Scientist: The target is the cytotoxic translational repressor of a toxin-antitoxin stability system from Halobacteria: MSEEWTWQLRAPAKRTYDDLDEHARSRITDKLDDIVTDRWRDPDDYLEPLTGAPHSKLRIGQFRLGAECDHDDQVLDIYTIERRGGAYKPGDD

The starting nanobody, numbered sequentially along its chain, is: QVQLQESGGGLVQAGGSLRLSCAASGNTSSIQLMGWYRQAPGKEREFVAGITRSGSTRYADSVKGRFTISRDNAKNTVYLQMNSLKPEDTAVYYCAVRALISGPNLGSYYYWGQGTQVTVSS

This is the structural model for those sequences.
């Protein structure tokens, strides 16, 4: 059976997600679904590795998501959600 | 939970058409991706077509140009229009959806229909 990627917001990311408005929540989940169903690109191809950061970054609109791919289980794990222009600075990873 | 009810399968002559339907019920606001898979005798289940909540579509190479997936959001129903059917399209066709399940994490999981038989005779 061909394995299909899925995604998961871990508890810290879920708490941030739950505080967002419906439009922002839908943008995040729609993009994550697009990423894990892209047959031409591995979800890893969407991740931007950052020097010194514990996780790669994934951009969705005004948000930066800390993320990793679990290739054994084919899960895109999301650990953090941050607004661009908040705590995020270029090169601050 | 999401429940899926499939319909539209049957026997058709090669070159013919069928339209499969899959109506979702239950927690339908959690559905993100809807699609179709198929399993022929002696083969592994394979992806046929999918449509995201945003409307993006995908097709297996073997059905491109012949099959069309569409979605009626008001009815929470996904359709597979199958044209120019060939005997090698004979299979059980399964509706599948991905839905969000909320708990300590938020995850996306598959739910499957019971399957509907499509038989294409020469």
């Amino acid at each position: 059976m061909s394995e299909e990627w899925t995604w998961q917001l871990r508890a810290p990311a879920k708490r941030t997600y739950d505080d967002l408005d419906e439009h922002a929540r839908s943008r995040i989940t729609d993009k994550l679904d697009d990423i894990v169903t892209d047959r031409w690109r591995d979800p890893d191809d969407y991740l931007e590795p950052l020097t010194g950061a514990p996780h790669s970054k994934l951009r969705i609109g005004q948000f930066r998501l800390g993320a990793e791919c679990d290739h054994d289980d084919q899960v895109l794990d999301i650990y953090t959600i941050e607004r661009r222009g908040g705590a995020y600075k270029p090169g601050d990873d | 939970q999401v429940q899926l009810q499939e319909s539209g399968g049957g026997l058709v002559q090669a070159g013919g058409s069928l339209r499969l339907s899959c109506a979702a019920s239950g927690n339908t606001s959690s559905i993100q991706l809807m699609g179709w898979y198929r399993q022929a005798p002696g083969k592994e289940r394979e992806f046929v077509a999918g449509i995201t909540r945003s409307g993006s579509t995908r097709y297996a190479d073997s059905v491109k140009g012949r099959f069309t997936i569409s979605r009626d959001n008001a009815k929470n129903t996904v359709y597979l229009q199958m044209n120019s059917l060939k005997p090698e399209d004979t299979a059980v066709y399964y509706c599948a959806v991905r839905a969000l399940i909320s708990g300590p994490n938020l995850g996306s999981y598959y739910y499957w229909g019971q399957g509907t038989q499509v038989t294409v005779s020469s």

All structures and binding effects here are computed, not measured.

Does Ser54Thr + Leu100Met + Leu106Val + Tyr110Ala strengthen the nanobody's hold?

Colleague: No, predicted binding weakens. In the starting design, our reference, CDR3's Leu106 nestles among target Trp7, Leu9, Lys14 and Tyr17. Leu100 also meets Trp7, Tyr110 meets Glu4, and CDR2's Ser54 grazes Asp34. The mutant cannot be placed reliably, and no single substitution can be blamed.

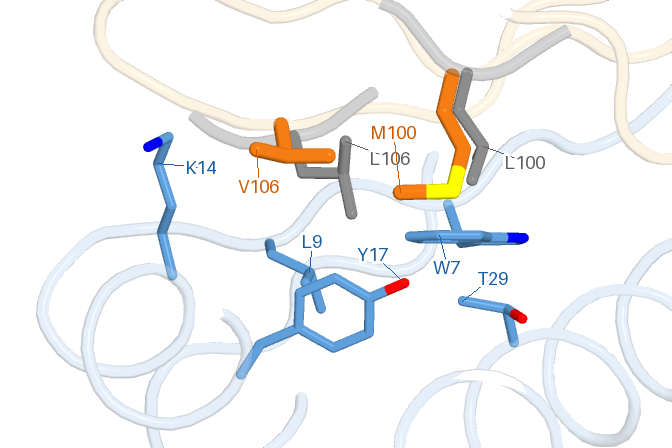
Leu106Val and Leu100Met near target Trp7, Leu9, Lys14 and Tyr17, with old side chains gray, new ones orange and target residues blue. Dashes in these pictures mark polar contacts in a single prediction; only those that persist from model to model count as bonds in the text.

Scientist: Claim: Gln32Tyr + Arg53His + Ser54Asp + Tyr110His binds better. Agree?

Colleague: Disagree; it is predicted to bind worse, with an uncertain pose. CDR1's Gln32 lay against target Asp33, while Arg53 and Ser54 skimmed Asp30 and Asp34. Removing a positive charge and adding a negative one may suit that acidic helix poorly.

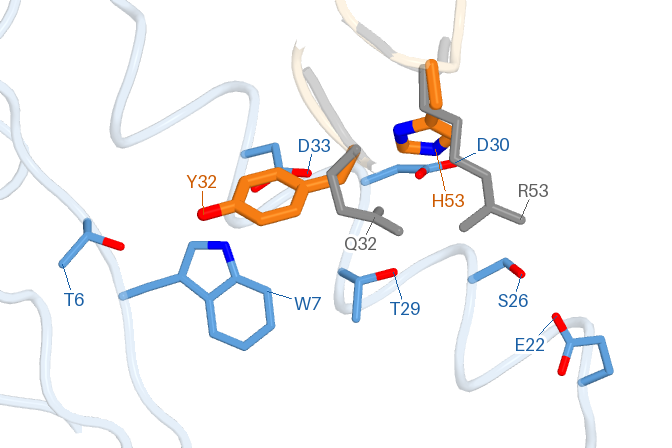
Gln32Tyr and Arg53His, overlaid on the earlier pose, near target Thr29, Asp30 and Asp33.

Scientist: Should I expect Asn105Thr + Ser108Thr to boost binding?

Colleague: Yes, a boost is predicted, and this becomes the reference. Thr105 keeps contact with target Arg10 but loses asparagine's hydrogen bonds to Gln8 and Ala11. Thr108 retains the backbone pairing with target Trp7 and adds a hydrogen bond there. Threonine favors extended strands, which might help, but neither substitution is isolated.

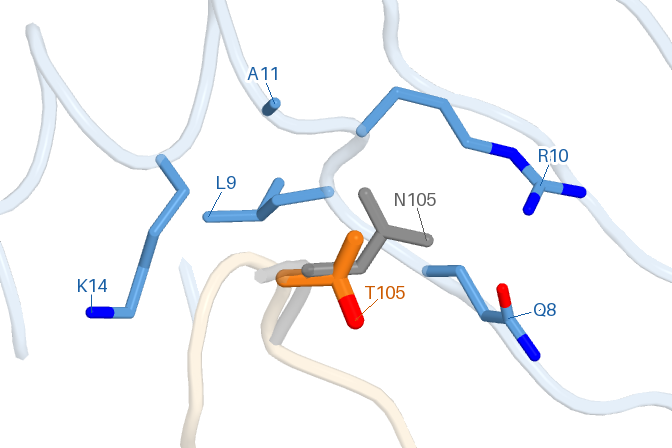
Asn105Thr beside target Gln8, Arg10 and Ala11.

Scientist: Does Leu100Phe + Gly107Asp tighten the grip?

Colleague: No, it loosens in the prediction. Asp107 reaches target Gln8, which glycine only brushed, but Phe100 loses leucine's packing against Trp7. That lost hydrophobic contact may outweigh the gain.

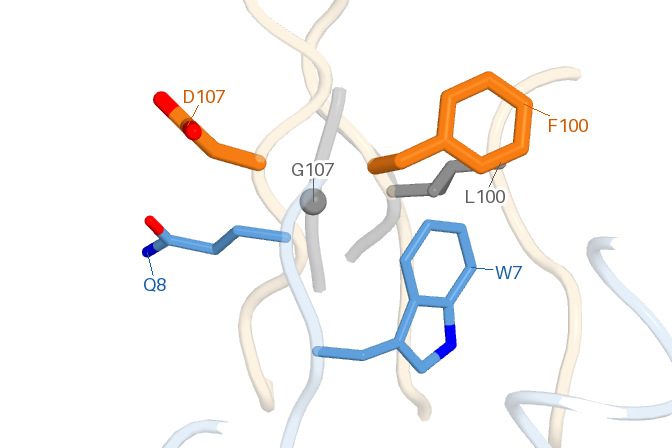
Gly107Asp and Leu100Phe with target Trp7 and Gln8.

Scientist: Would you agree that Ser102Phe + Thr105Ile + Leu106Phe + Tyr109Met is a better binder?

Colleague: No, it is predicted to be far worse, and no dependable complex emerges. Ser102 and Tyr109 were peripheral, and Thr105 touched target Arg10. Phenylalanine may overfill Leu106's niche, though all four CDR3 changes are suspects.

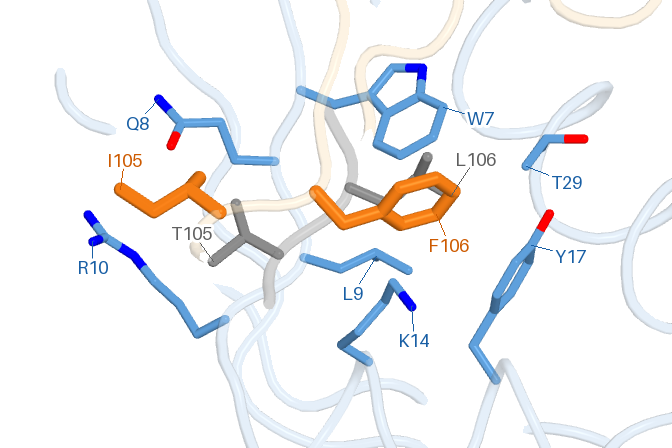
Leu106Phe and Thr105Ile near target Trp7, Leu9, Arg10 and Tyr17.

Scientist: Is a boost likely from Pro104Ile + Thr105Ala + Thr108Ile + Tyr110Ile?

Colleague: No, expect a steep decline, with the binder's placement unresolved. The mutant removes a loop-stiffening proline, Thr108's hydroxyl beside target Trp7, and Tyr110's ring against Glu4 and Thr6. Both loop shape and contacts could suffer.

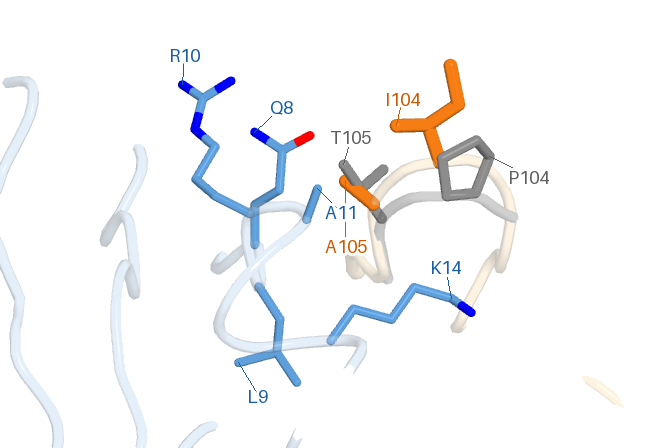
Thr105Ala and Pro104Ile near target Arg10, Ala11 and Lys14.

Scientist: Does Pro104Tyr alone strengthen binding?

Colleague: No, predicted binding stays roughly where it was. Proline skimmed target Ala11 and Lys14, and tyrosine rests on Ala11. This edge position seems to tolerate a ring without profiting. The reference stays.

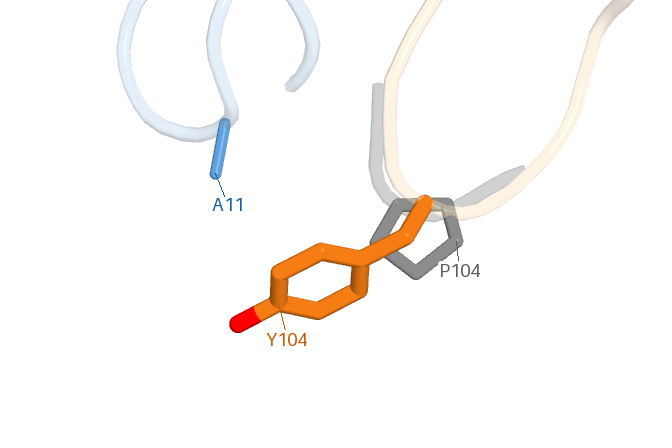
Pro104Tyr beside target Ala11.

Scientist: Claim: Gly103Leu beats the reference. Agree or disagree?

Colleague: Disagree; modelled binding is much worse, with no trustworthy pose. Gly103's backbone hydrogen-bonded to target Lys14. Glycine can bend in ways other residues resist, so the loop may need it to make this turn.

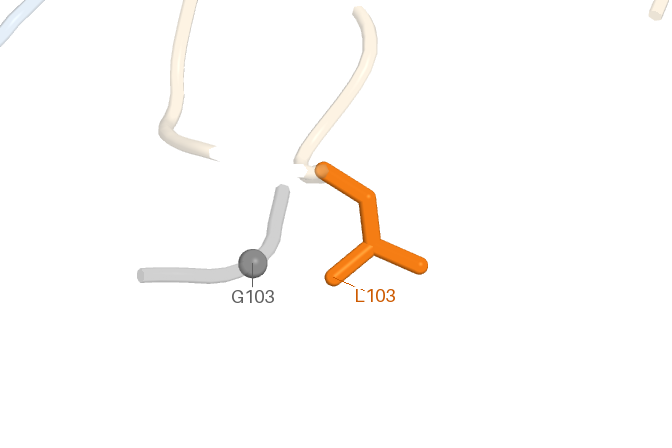
Gly103Leu, with no target residue close enough to draw.

Scientist: Should I expect a gain from Gln32Arg + Leu33Ile?

Colleague: No, expect little change. Both positions had little target contact in the reference. Arg32 now hydrogen-bonds to target Thr29 and forms salt bridges with Asp30 and Asp33, while Ile33 also leans on Asp33. The contacts don't explain why this brings no benefit, and the pair is set aside.

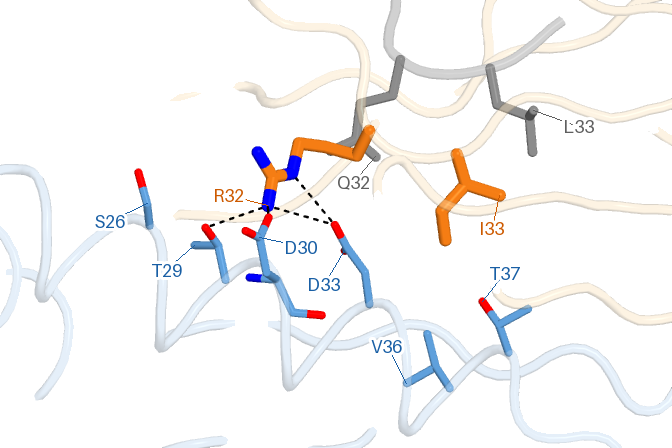
Gln32Arg and Leu33Ile by target Thr29, Asp30 and Asp33.

Scientist: Does Leu106Val by itself improve the hold?

Colleague: No, predicted binding falls sharply and the pose becomes unreliable. Leucine filled the space among target Trp7, Leu9, Lys14 and Tyr17, while its backbone paired with Leu9. Valine is shorter and branches nearer the backbone, so it probably fits poorly.

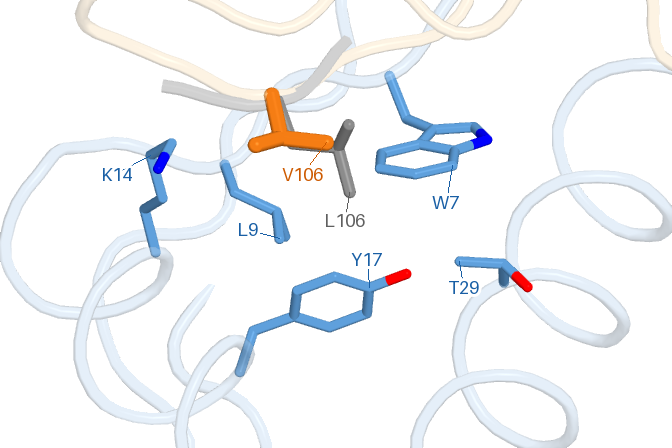
Leu106Val among target Trp7, Leu9, Lys14 and Tyr17.

Scientist: Suppose I claim Gly103Ala + Leu106Val binds better than the reference.

Colleague: I disagree; it is computed to be far worse, again without a settled pose. Val106 alone already does that, so we cannot tell whether alanine preserves Gly103's bond to target Lys14.

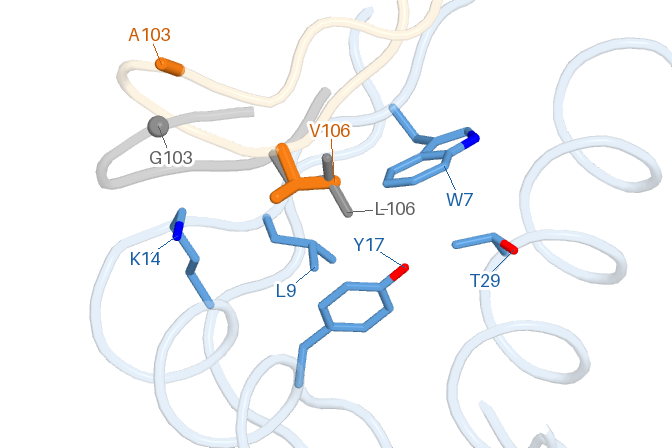
Leu106Val and Gly103Ala near target Trp7, Leu9, Lys14 and Tyr17.

Scientist: Should Gly103Leu + Thr105Tyr + Leu106Ile + Thr108Val boost binding?

Colleague: No, expect a large drop. The changes span CDR3's contacts with target Trp7, Leu9, Arg10 and Lys14, and no convincing complex appears. Leu103 was damaging alone, so this says little about the others.

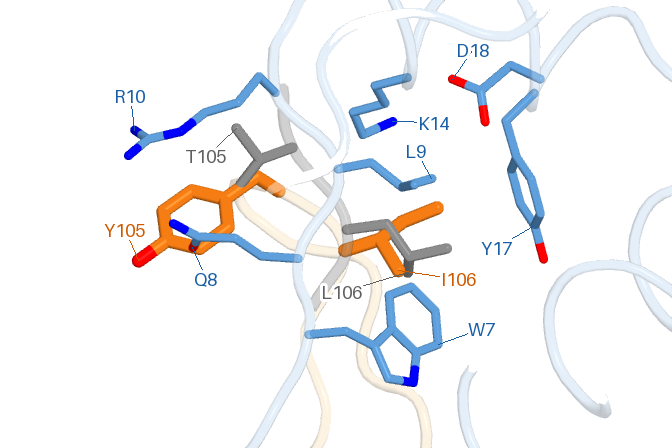
Leu106Ile and Thr105Tyr near target Trp7, Leu9, Arg10 and Tyr17.

Scientist: Does Gln32Arg + Leu33Ile + Thr105Asn + Gly107Ile strengthen binding?

Colleague: Yes, greatly in the prediction, and all four enter the new reference. Arg32 and Ile33 engage the target's acidic helix as before. The restored Asn105 regains its hydrogen bond to target Ala11's backbone, and Ile107 packs against Gln8, which glycine hardly reached. The CDR1 pair was neutral alone, so the CDR3 pair seems to make the difference, perhaps in concert with it.

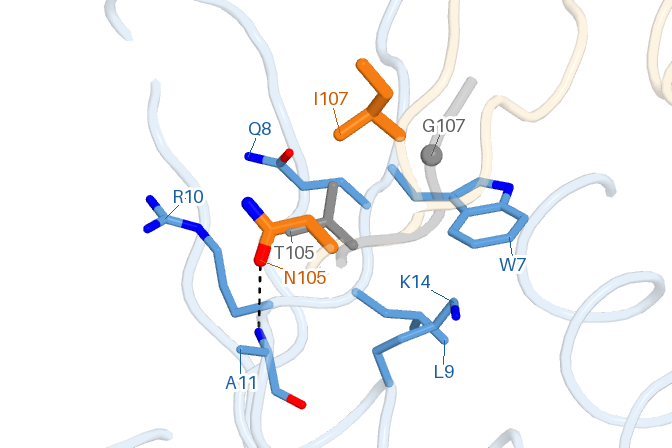
Thr105Asn and Gly107Ile along target Gln8, Arg10 and Ala11.

Scientist: Claim: Thr52Met is better than this reference. Agree?

Colleague: Agree, it is predicted to bind better and becomes the reference. In CDR2, Thr52 touched target Asp33 and Thr37 and hydrogen-bonded to Asp34. Methionine keeps only the Thr37 contact, and the binder's Ser54 and Ser56 also release Asp34. However, the binder's Arg58 gains a salt bridge to Asp34 and hydrogen bonds to the helix backbone, plausibly a profitable exchange.

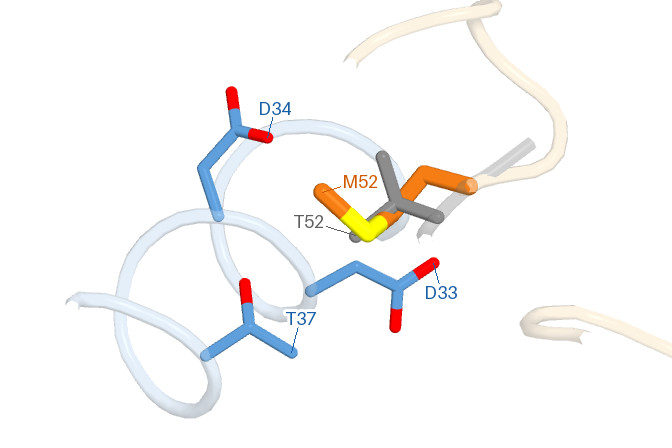
Thr52Met beside target Asp33, Asp34 and Thr37.

Scientist: Should I expect Ile33Asn to help?

Colleague: No, expect a decline. Isoleucine sat against target Asp33, whereas asparagine only grazes Thr37. The binder's Arg98 gains a salt bridge to Asp33 but loses its bond to Trp5's backbone. Isoleucine's shape may help seat the neighboring loops.

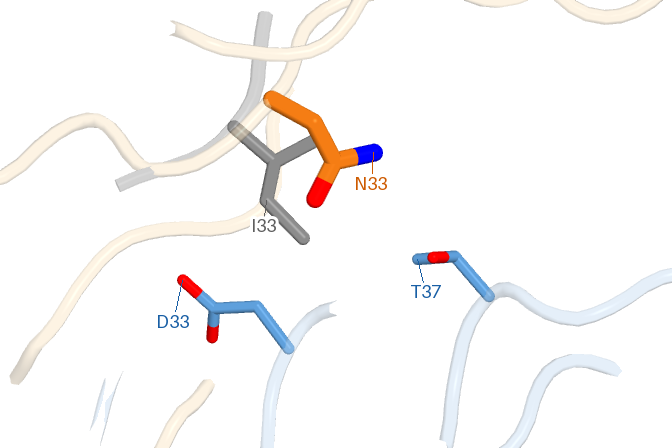
Ile33Asn with target Asp33 and Thr37.

Scientist: Does Ile33Met + Arg58Phe give a firmer hold?

Colleague: No, modelled binding gets weaker. Met33 makes no lasting contact, despite being hydrophobic like isoleucine. Phe58 lies against target Asp34, Thr37 and Asp38, but cannot supply arginine's salt bridge or hydrogen bonds. Either loss could matter.

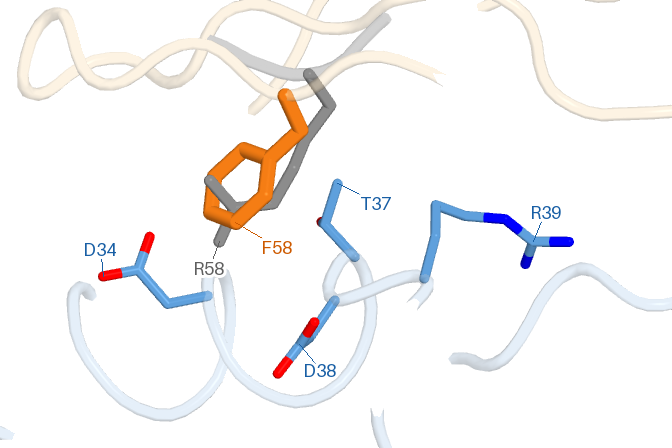
Arg58Phe near target Asp34, Thr37 and Asp38.

Scientist: Agree or disagree: Leu106Asp makes a better binder?

Colleague: Disagree; it is predicted to be far worse. Aspartate keeps the backbone pairing with target Leu9 and forms a salt bridge with Lys14, but loses Trp7 and Tyr17 and sits near the like-charged Asp18. An ion pair apparently cannot replace well-fitted hydrophobic packing here.

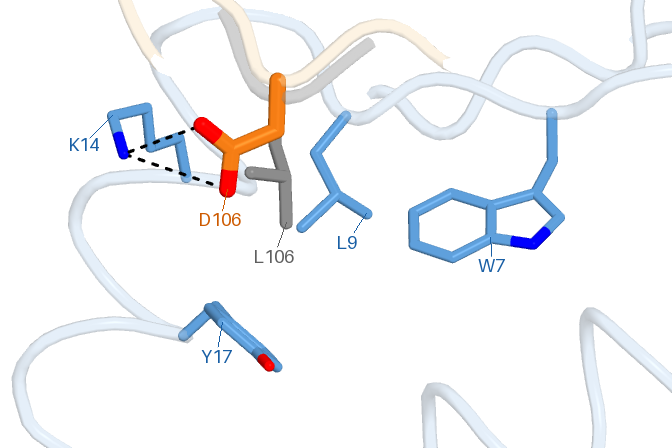
Leu106Asp among target Trp7, Leu9, Lys14 and Tyr17.

Scientist: Should I expect a boost from Tyr59Ser?

Colleague: No, expect about the same binding. At this CDR2 position, either residue only brushes target Arg39. The binder's Asp61 gains a salt bridge to Arg39 while its Lys64 brings a like charge close, possibly cancelling the benefit. Tyr59 stays.

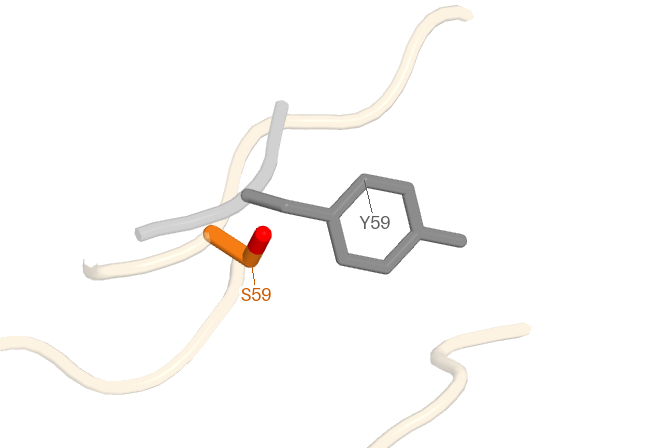
Tyr59Ser, with no target residue within drawing range.

Scientist: Does Leu100Met + Leu106Ile strengthen binding?

Colleague: No, predicted binding weakens. Ile106 retains leucine's partners, and Met100 touches target Tyr17 as well as Trp7. Yet the binder's Ser102 and Gly103 lose their hydrogen bonds to target Lys14, suggesting that one or both substitutions shift the loop.

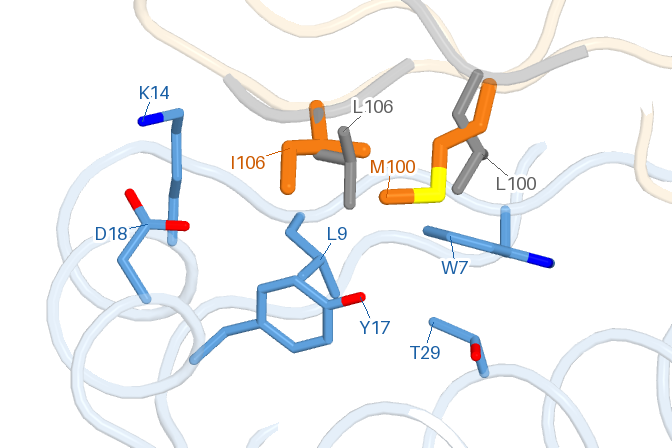
Leu106Ile and Leu100Met near target Trp7, Lys14 and Tyr17.

Scientist: Which design comes out best?

Colleague: The one carrying Gln32Arg + Leu33Ile + Thr52Met + Gly107Ile + Ser108Thr, predicted to bind far better than the start, with a confidently modelled interface: QVQLQESGGGLVQAGGSLRLSCAASGNTSSIRIMGWYRQAPGKEREFVAGIMRSGSTRYADSVKGRFTISRDNAKNTVYLQMNSLKPEDTAVYYCAVRALISGPNLITYYYWGQGTQVTVSS

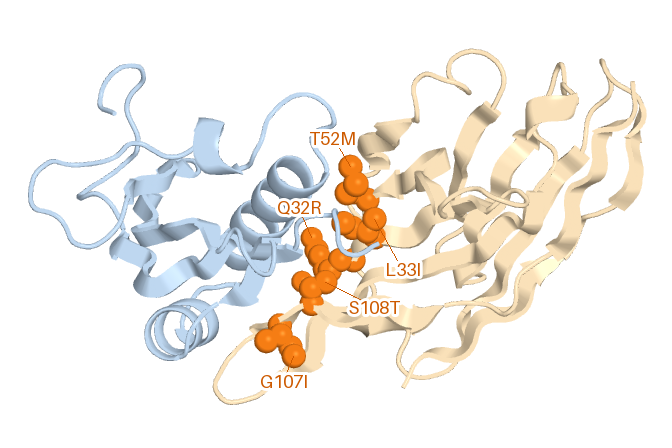
The final complex, with the target pale blue, the binder pale orange and side chains that differ from the start as orange spheres.

Scientist: So what does this target want from a binder?

Colleague: The predictions favor a CDR3 that runs along the target's Thr6 to Leu9 strand, held by backbone hydrogen bonds. Leu106 anchors it among target Trp7, Leu9, Lys14 and Tyr17, with Leu100 also covering Trp7 and Gly103 bonding to Lys14. Asn105, Ile107 and Thr108 line the same stretch, though their individual contributions are unresolved. The binder's Tyr37, Arg98 and Tyr110 offer polar partners to target Glu4.

Along the acidic helix, the predictions favor arginines at binder positions 32 and 58 for salt bridges, with Ile33 against target Asp33 and Met52 against Thr37. Positions 59 and 104 each tolerate the one substitution tested alone. The predictions argue against shortening or charging Leu106, adding bulk at Gly103, or replacing Ile33, and they show that extra contacts alone need not improve a design.